# Shaping a nanobody against a bacterial bAvd-like protein

A tyrosine projects from a helix of the target, a bacterial bAvd-like domain-containing protein, offering a ring for packing and a hydroxyl for hydrogen bonding. The binder is a nanobody modelled against this helical face. Every structure here, and every verdict on whether a substitution strengthens, weakens or preserves binding, is computed rather than measured.

Target sequence: MNNDFTQNLPIVQRIYGFYKTFHSYLGKFPKSEKYTLGQTIESNTLKMLEEILLVGNSSIDPSLKKDKLILASSKLDLIKLLIRLSYDIKAIDQKGYIALEEMLQEIGKMLGGWIRSIKV

Starting nanobody: QVQLVESGGGLVQAGGSLRLSCAASGYDLGKDMVGWFRQAPGKEREGVAAMFPFIGLTLYADSVKGRFTISRDKGKNTVYLQMDSLKPEDTATYYCAADIDGRGLIESLQWGQGTQVTVSS

This is the structural model for those sequences.
């Protein structure tokens, strides 16, 4: 009997990796944006991670599981927008933007596939 | 050169305890995800516990929650798995694994060679 922990570990690692990578760029944010835009990105990343962990570590109804994953997907969409904004206002450089965007696209593929796999 | 070396496995009676150690050389285990996996004969490798040091998060498989504890000793660059109330179904080879590249891919983790845990009934 395999557990949900093993199945969900890859997406958790990807979200954690995104958070760490973004945090390294946060040190270069202008002060005016670090405690607003930067904190909002970090906060929503951690909230998305929490939603993923709740789904992966509990025997919850498939309908509720799907709802939680859709909430996580909404936070991912917001994070993508805020990363683009960070690049537009030059809080991160092009190299940082490309690296972060690749990570977010990979998370999106995993999350989308997971949502589609849930039968309700 | 990164190396992970597990130790502390052995034979123990059901209800007993063991403490596994994973010592790292060439890499700081506090840097990224590190965890314990196990594989019983004829089964796929499964996750047991993981630590995400940057945000202080620990995770456990439901089958071991409340019985196993992952911890880290910064001074010794070592991660532990305290296994209490052991059951015959915990019998497996236990592996330490770390995300040394920071890529978040299970297939690209750095793995130790494993240590055998056998729980007799």
């Amino acid at each position: 009997m395999n557990n949900d922990f093993t199945q969900n570990l890859p997406i958790v690692q990807r979200i954690y990796g995104f958070y760490k990578t973004f945090h390294s760029y946060l040190g270069k944010f202008p002060k005016s944006e670090k405690y607003t835009l930067g904190q909002t990105i970090e906060s929503n990343t951690l909230k998305m991670l929490e939603e993923i962990l709740l789904v992966g570590n509990s025997s919850i109804d498939p309908s509720l599981k799907k709802d939680k994953l859709i909430l996580a997907s909404s936070k991912l969409d917001l994070i993508k927008l805020l990363i683009r904004l960070s690049y537009d206002i030059k809080a991160i450089d092009q190299k940082g933007y490309i690296a972060l965007e690749e990570m977010l696209q990979e998370i999106g593929k995993m999350l989308g596939g997971w949502i589609r796999s849930i039968k309700v | 050169q990164v190396q992970l070396v597990e130790s502390g496995g052995g034979l123990v009676q059901a209800g007993g305890s063991l403490r596994l150690s994973c010592a790292a050389s060439g890499y700081d285990l506090g840097k990224d995800m590190v965890g314990w996996f196990r594989q019983a004969p004829g089964k796929e490798r499964e996750g047991v516990a993981a630590m995400f040091p940057f945000i202080g998060l620990t995770l456990y498989a439901d089958s071991v929650k409340g019985r196993f504890t992952i911890s880290r000793d910064k001074g010794k660059n070592t991660v532990y798995l305290q296994m209490d109330s052991l059951k015959p179904e915990d019998t497996a080879t236990y592996y330490c694994a770390a995300d040394i590249d920071g890529r978040g891919l299970i297939e690209s983790l750095q793995w130790g060679q494993g240590t055998q845990v056998t729980v007799s009934s």

Numbering is sequential along each chain, and that tyrosine is target Tyr16. Initially, binder Phe52, Phe54 and Ile55 in the CDR2 loop gather around it, while binder Asp32 forms a salt bridge with target Lys20. Each step modifies the best design so far, called the parent, and is judged against it.

## Step 1: F54T and G104N

By calculation, F54T with G104N appears to compromise binding severely. In the parent, Phe54 lies against target Tyr16, Tyr19, Lys20 and His23, and its backbone hydrogen-bonds to Tyr16. Gly104 in CDR3 only grazes the target. The variant cannot be placed reliably, so its contacts are unknown. Losing the ring may matter, but the two effects cannot be separated. Neither substitution is kept.

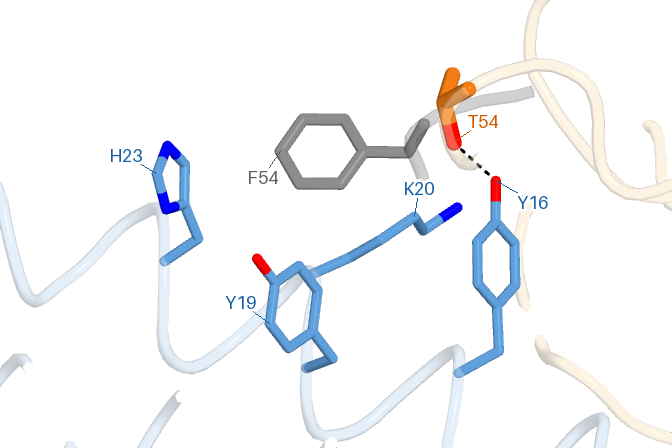
F54T beside target Tyr16, Tyr19, Lys20 and His23, with the old side chain gray, the new one orange and target residues blue. In every panel, a dashed line is a polar contact in that particular model; the description keeps to bonds found in a majority of the models.

## Step 2: A50K and I106F

Against the parent, the variant with A50K and I106F loses on predicted affinity. In CDR2, Lys50 retains alanine's packing against target Phe5 and adds hydrogen bonds to that residue's backbone and to target Asn8. CDR3 position 106 makes only glancing contact, before and after. However, binder Phe37, Phe52 and Leu57 lose their respective contacts with target Leu9, Gln13 and Leu53, which may outweigh the new bonds. The parent stands.

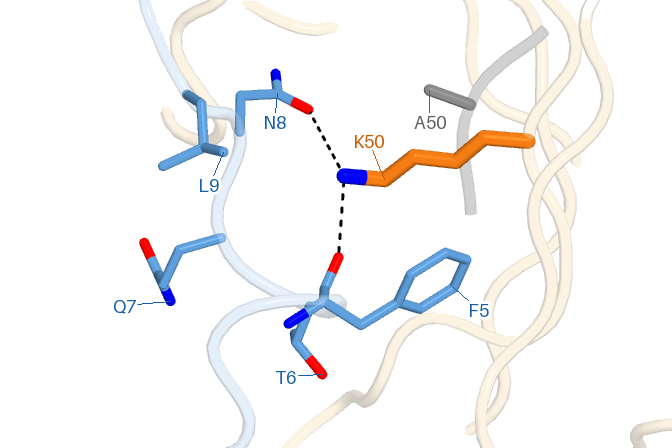
A50K with target Phe5, Thr6, Gln7, Asn8 and Leu9.

## Step 3: L109Y

The prediction for L109Y points to a possible affinity gain. Leu109 in CDR3 has no lasting contact with the target, whereas tyrosine both rests against and hydrogen-bonds to target Gln13. Its longer reach and polar tip plausibly suit the glutamine amide. Elsewhere, binder Asp62 gains a hydrogen bond to target Ser58. L109Y is carried forward.

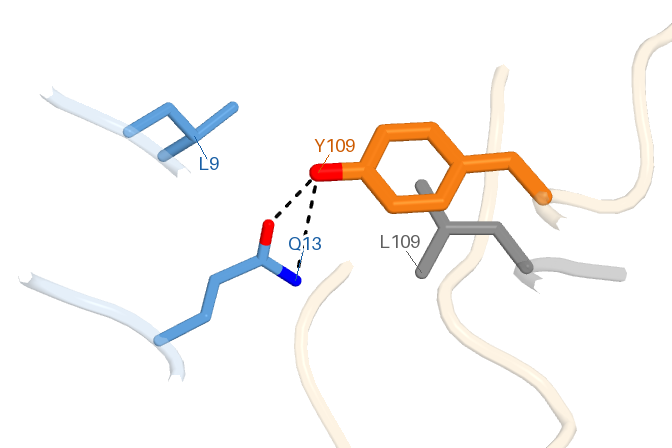
L109Y with target Leu9 and Gln13.

## Step 4: F54G and L105G

If the binder acquires F54G and L105G, the complex is expected to be far less stable. Gly54 merely brushes target Tyr16, giving up phenylalanine's broad packing and the backbone hydrogen bond. In CDR3, Gly105 loses a faint contact with target Arg14. Binder Asp32 now leans on Tyr16, but this seems a poor replacement for the ring. Both substitutions are discarded.

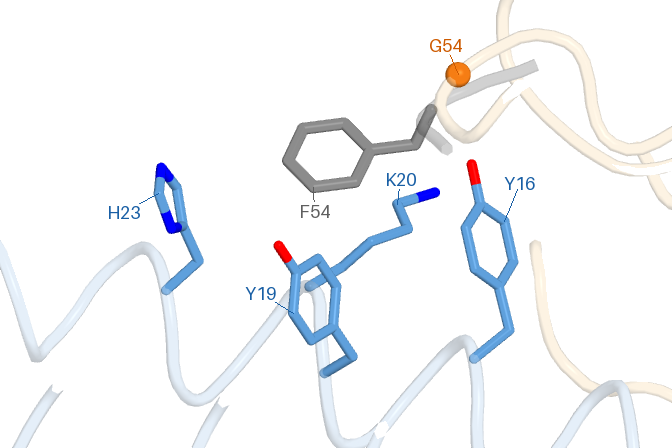
F54G with target Tyr16, Tyr19, Lys20 and His23.

## Step 5: F54L and I100V

The variant carrying F54L and I100V has lower computed affinity than the parent. Leu54 keeps only the packing against target Tyr16, while CDR3 position 100 makes no stable contact in either form. Binder Lys65 picks up target Asn57, but binder Asp62 releases target Ser58. Reduced coverage at position 54 may contribute to the loss. The parent is retained.

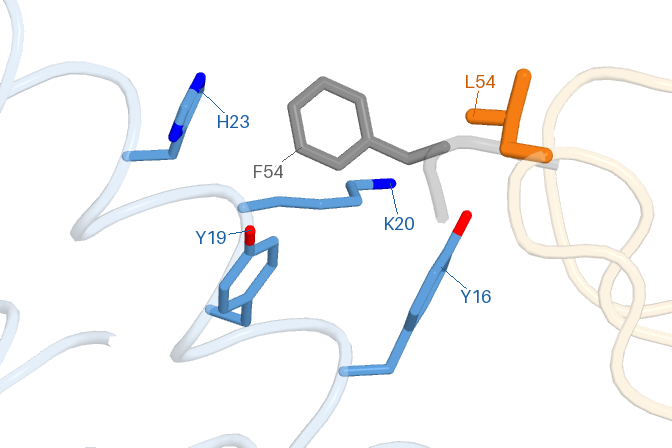
F54L with target Tyr16, Tyr19, Lys20 and His23.

## Step 6: F54L, R103S and Y109L

After F54L, R103S and Y109L, predicted affinity is much lower. Leu54 reaches target Tyr16 and Lys20 but loses Tyr19, His23 and the backbone hydrogen bond. Restoring Leu109 removes the interactions with target Gln13. A new backbone hydrogen bond from CDR3 Ser103 to target Arg14, and extra packing by binder Asp32 and Met33, apparently cannot compensate. None of the substitutions is kept.

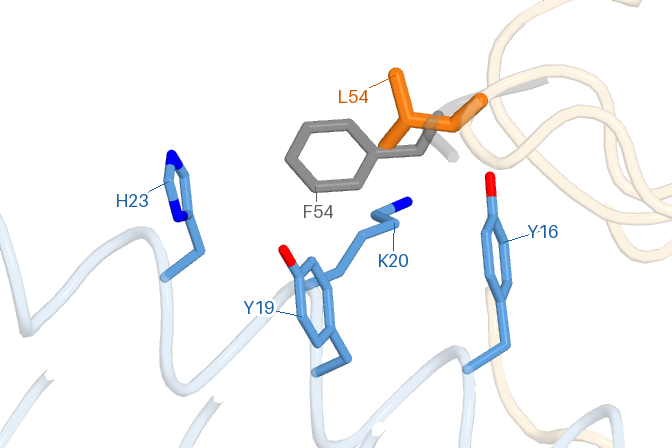
F54L alongside target Tyr16, Tyr19, Lys20 and His23.

## Step 7: D28T and L105R

In the model, D28T with L105R appears to weaken binding. CDR1 position 28 has no steady partner on the target either way. Where Leu105 grazed target Arg14, Arg105 presses against it and forms a salt bridge with target Glu106. Repulsion between the arginines may offset that attraction, and binder Lys31 also loses its backbone hydrogen bond to target Lys20. The pair is dropped.

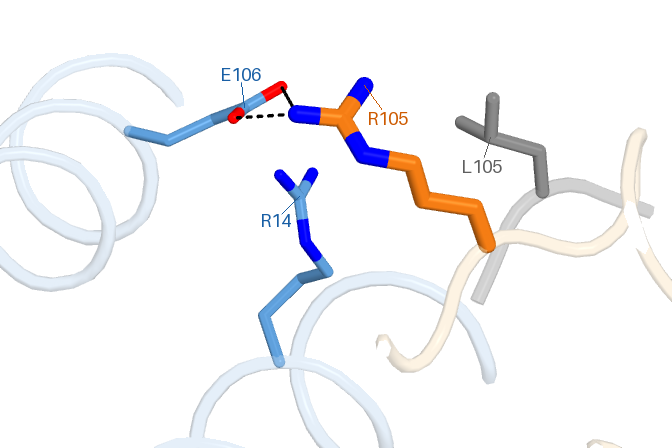
L105R with target Arg14 and Glu106.

## Step 8: F54L

Compared with the parent, F54L alone loses heavily on predicted affinity. Leucine only skims target Tyr16 and Lys20, without the backbone hydrogen bond. Binder Ile55 also parts from target Tyr19, and binder Leu59 from target Leu53. In this background, the broad phenylalanine ring seems to help seat the rest of CDR2. Phe54 stays.

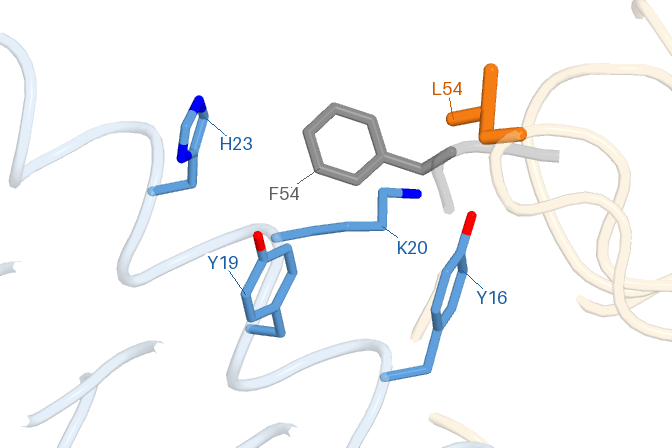
F54L near target Tyr16, Tyr19, Lys20 and His23.

## Step 9: K31D, F54L and L105R

For K31D, F54L and L105R together, the calculation signals a possible affinity gain. The backbone hydrogen bond from CDR1 position 31 moves from target Lys20 to Tyr16, and Leu54 now reproduces all of phenylalanine's contacts. Arg105 sits near the like-charged target Arg14. Binder Phe52 and Tyr109 stop packing against target Gln13, and binder Asp62 loses its bond to target Ser58.

Replacing lysine with aspartate near target Lys20 may ease repulsion and let leucine settle, although K31D is not tested alone. All three substitutions enter the parent.

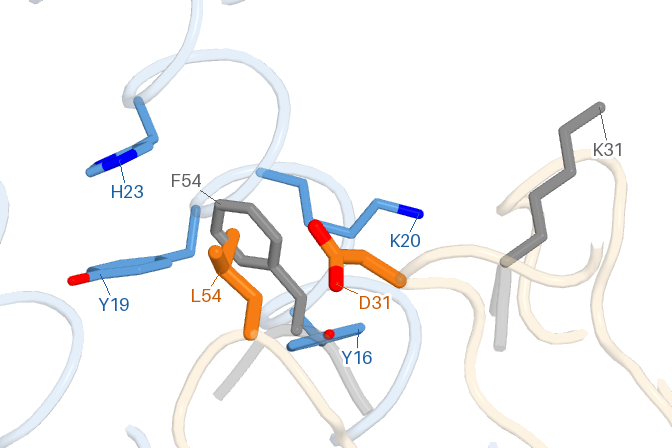
F54L and K31D with target Tyr16, Tyr19, Lys20 and His23.

## Step 10: L29F and Y109L

With L29F and Y109L in the binder, the complex is predicted to be more stable. CDR1 position 29 makes no persistent target contact before or after. Tyr109, which in this parent rests on target Leu9, gives way to a leucine that just reaches target Gln13. Binder Met33 and Ile106 now pack against Leu9. The benefit may therefore come from neighbours rearranging, with neither substitution individually credited. Both are carried forward.

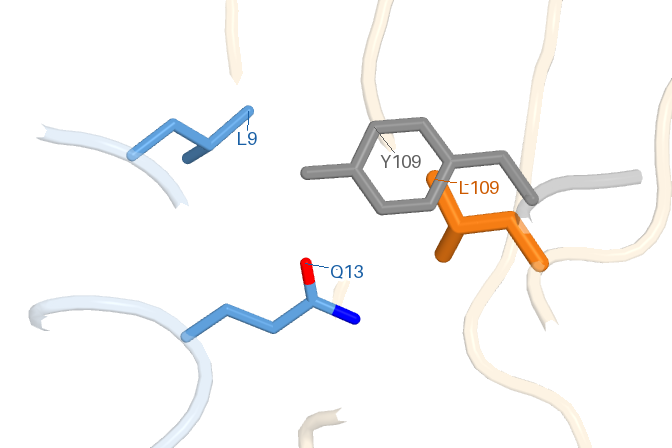
Y109L with target Leu9 and Gln13.

## Step 11: L54T

Variant L54T shows far lower modelled affinity than the parent. Threonine keeps the backbone hydrogen bond to target Tyr16, adds one from its side chain, and still packs against Tyr16 and Tyr19. It no longer covers target Lys20 or His23, suggesting that extra hydrogen bonding cannot replace nonpolar reach here. Leu54 is retained.

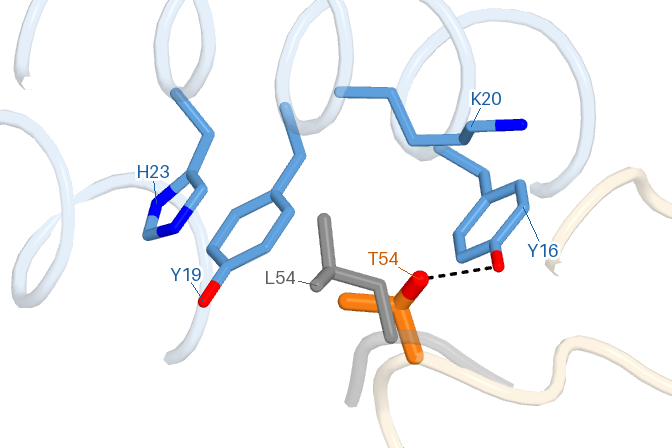
L54T with target Tyr16, Tyr19, Lys20 and His23.

## Step 12: S108D

After S108D, computed affinity is about the same. Neither serine nor aspartate at this CDR3 position engages the target steadily, which may be why the charge is tolerated. Binder Arg105 gains packing against target Arg14 without evident benefit. The parent is unchanged.

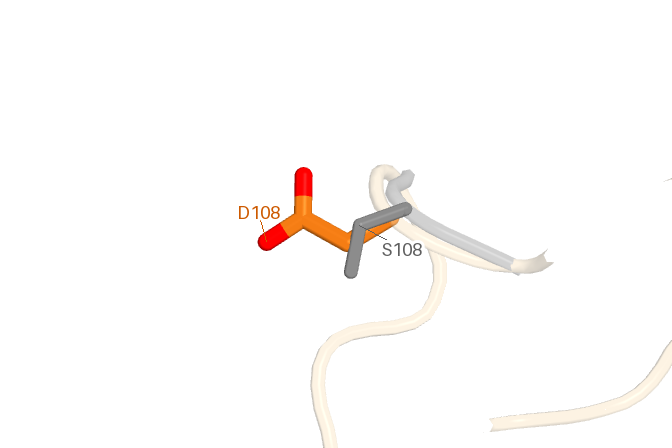
S108D, with no target residue near enough to be drawn.

## Step 13: M33V

According to the prediction, M33V appears to impair binding. Met33 in CDR1 spans target Leu9, Gln13 and Tyr16, while the shorter, branched valine reaches only Tyr16. Binder Phe52 regains contact with Gln13, but methionine's length and flexibility seem better suited to this stretch of helix. Met33 stays.

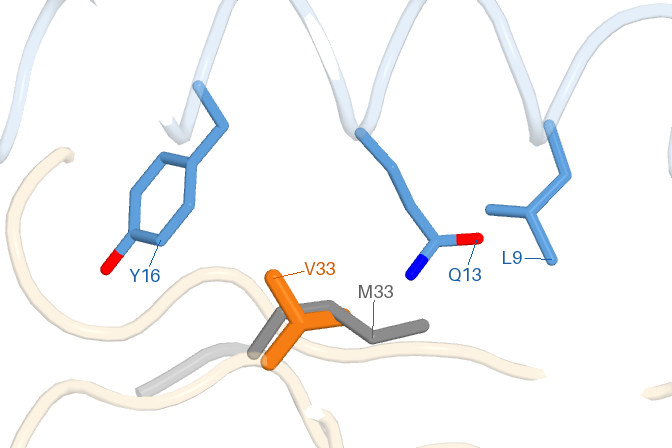
M33V with target Leu9, Gln13 and Tyr16.

## Step 14: D31F, P53E and I55F

Against the parent, the combination of D31F, P53E and I55F loses by a wide margin on predicted affinity. Phe31 lacks aspartate's backbone hydrogen bond to target Tyr16. In CDR2, Glu53 touches Tyr16 as lightly as proline did, while Phe55 retains target Tyr16, Tyr19 and Leu46 and adds Leu49. Binder Met33 loses target Gln13, and binder Leu54 loses target His23. Added bulk or the loss of proline's rigidity might shift the loops. All three are discarded.

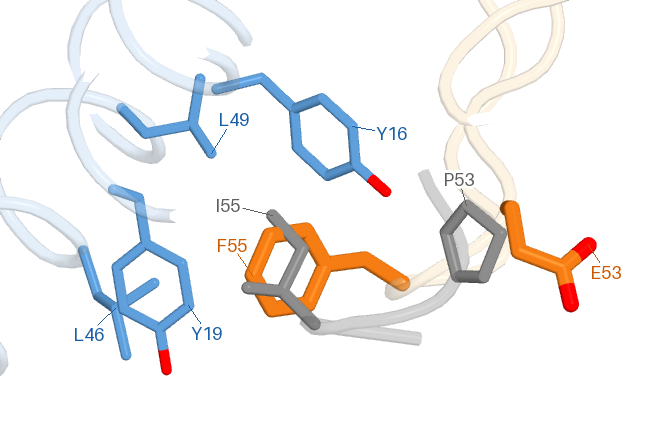
I55F and P53E with target Tyr16, Tyr19, Leu46 and Leu49.

## Step 15: D28N, I100T and R105G

The calculation marks D28N, I100T and R105G as possibly neutral for affinity. Binder positions 28 and 100 remain without stable target contacts. Gly105 preserves the backbone hydrogen bond to target Gln13 but forfeits the salt bridge to target Glu106, and binder Gly104 loses its backbone bond to target Arg14. Relief of charge repulsion could balance these losses, though the contacts do not settle this. The parent is kept.

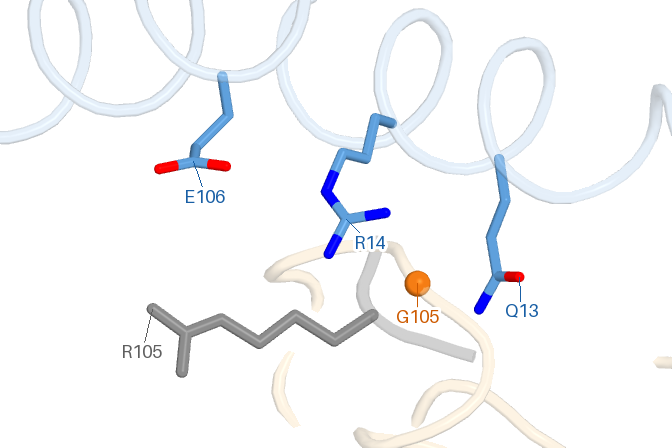
R105G with target Gln13, Arg14 and Glu106.

## The resulting design

The best design comes from step 10 and differs from the start by L29F, K31D, F54L and L105R. Its predicted binding is far better than that of the starting nanobody, and its interface is modelled with confidence.

Final nanobody: QVQLVESGGGLVQAGGSLRLSCAASGYDFGDDMVGWFRQAPGKEREGVAAMFPLIGLTLYADSVKGRFTISRDKGKNTVYLQMDSLKPEDTATYYCAADIDGRGRIESLQWGQGTQVTVSS

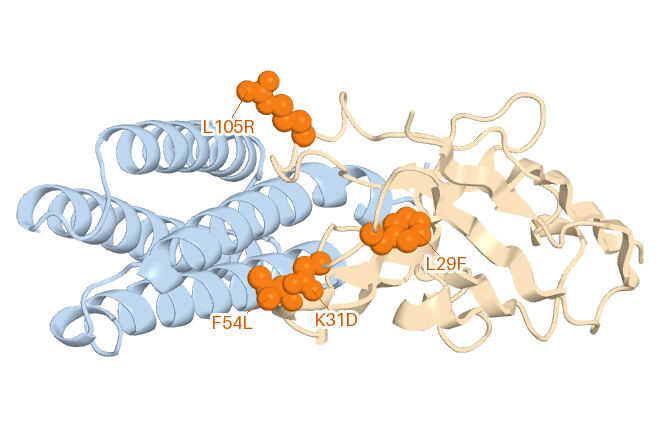
The final complex, with the target pale blue, the binder pale orange and side chains that differ from the start as orange spheres.

## What this target wants from a binder

The predictions favor hydrophobic coverage around target Tyr16, supplied by binder Met33, Phe52, Leu54 and Ile55. Position 54 needs a large nonpolar side chain that also reaches target Lys20 and His23. Phenylalanine does this in the early parents, whereas leucine first succeeds alongside K31D and L105R. Position 33 favors long, flexible methionine over valine. Binder Phe37, Ala50, Leu57, Leu59, Ala61 and Ile106 extend the nonpolar surface across target Phe5, Leu9 and Leu53.

At the edges, the favored design has acidic residues at binder positions 31 and 32, with Asp32 pairing with target Lys20, and uses the CDR3 backbone to hydrogen-bond to target Gln13 and Arg14. The salt bridge from binder Arg105 appears dispensable, and position 108 tolerates a negative charge.

The predictions argue against glycine or threonine at position 54, shortening position 33, and gaining a new contact at the cost of established packing. They also favor judging each substitution in its current background, since one that loses alone can belong to a better combination.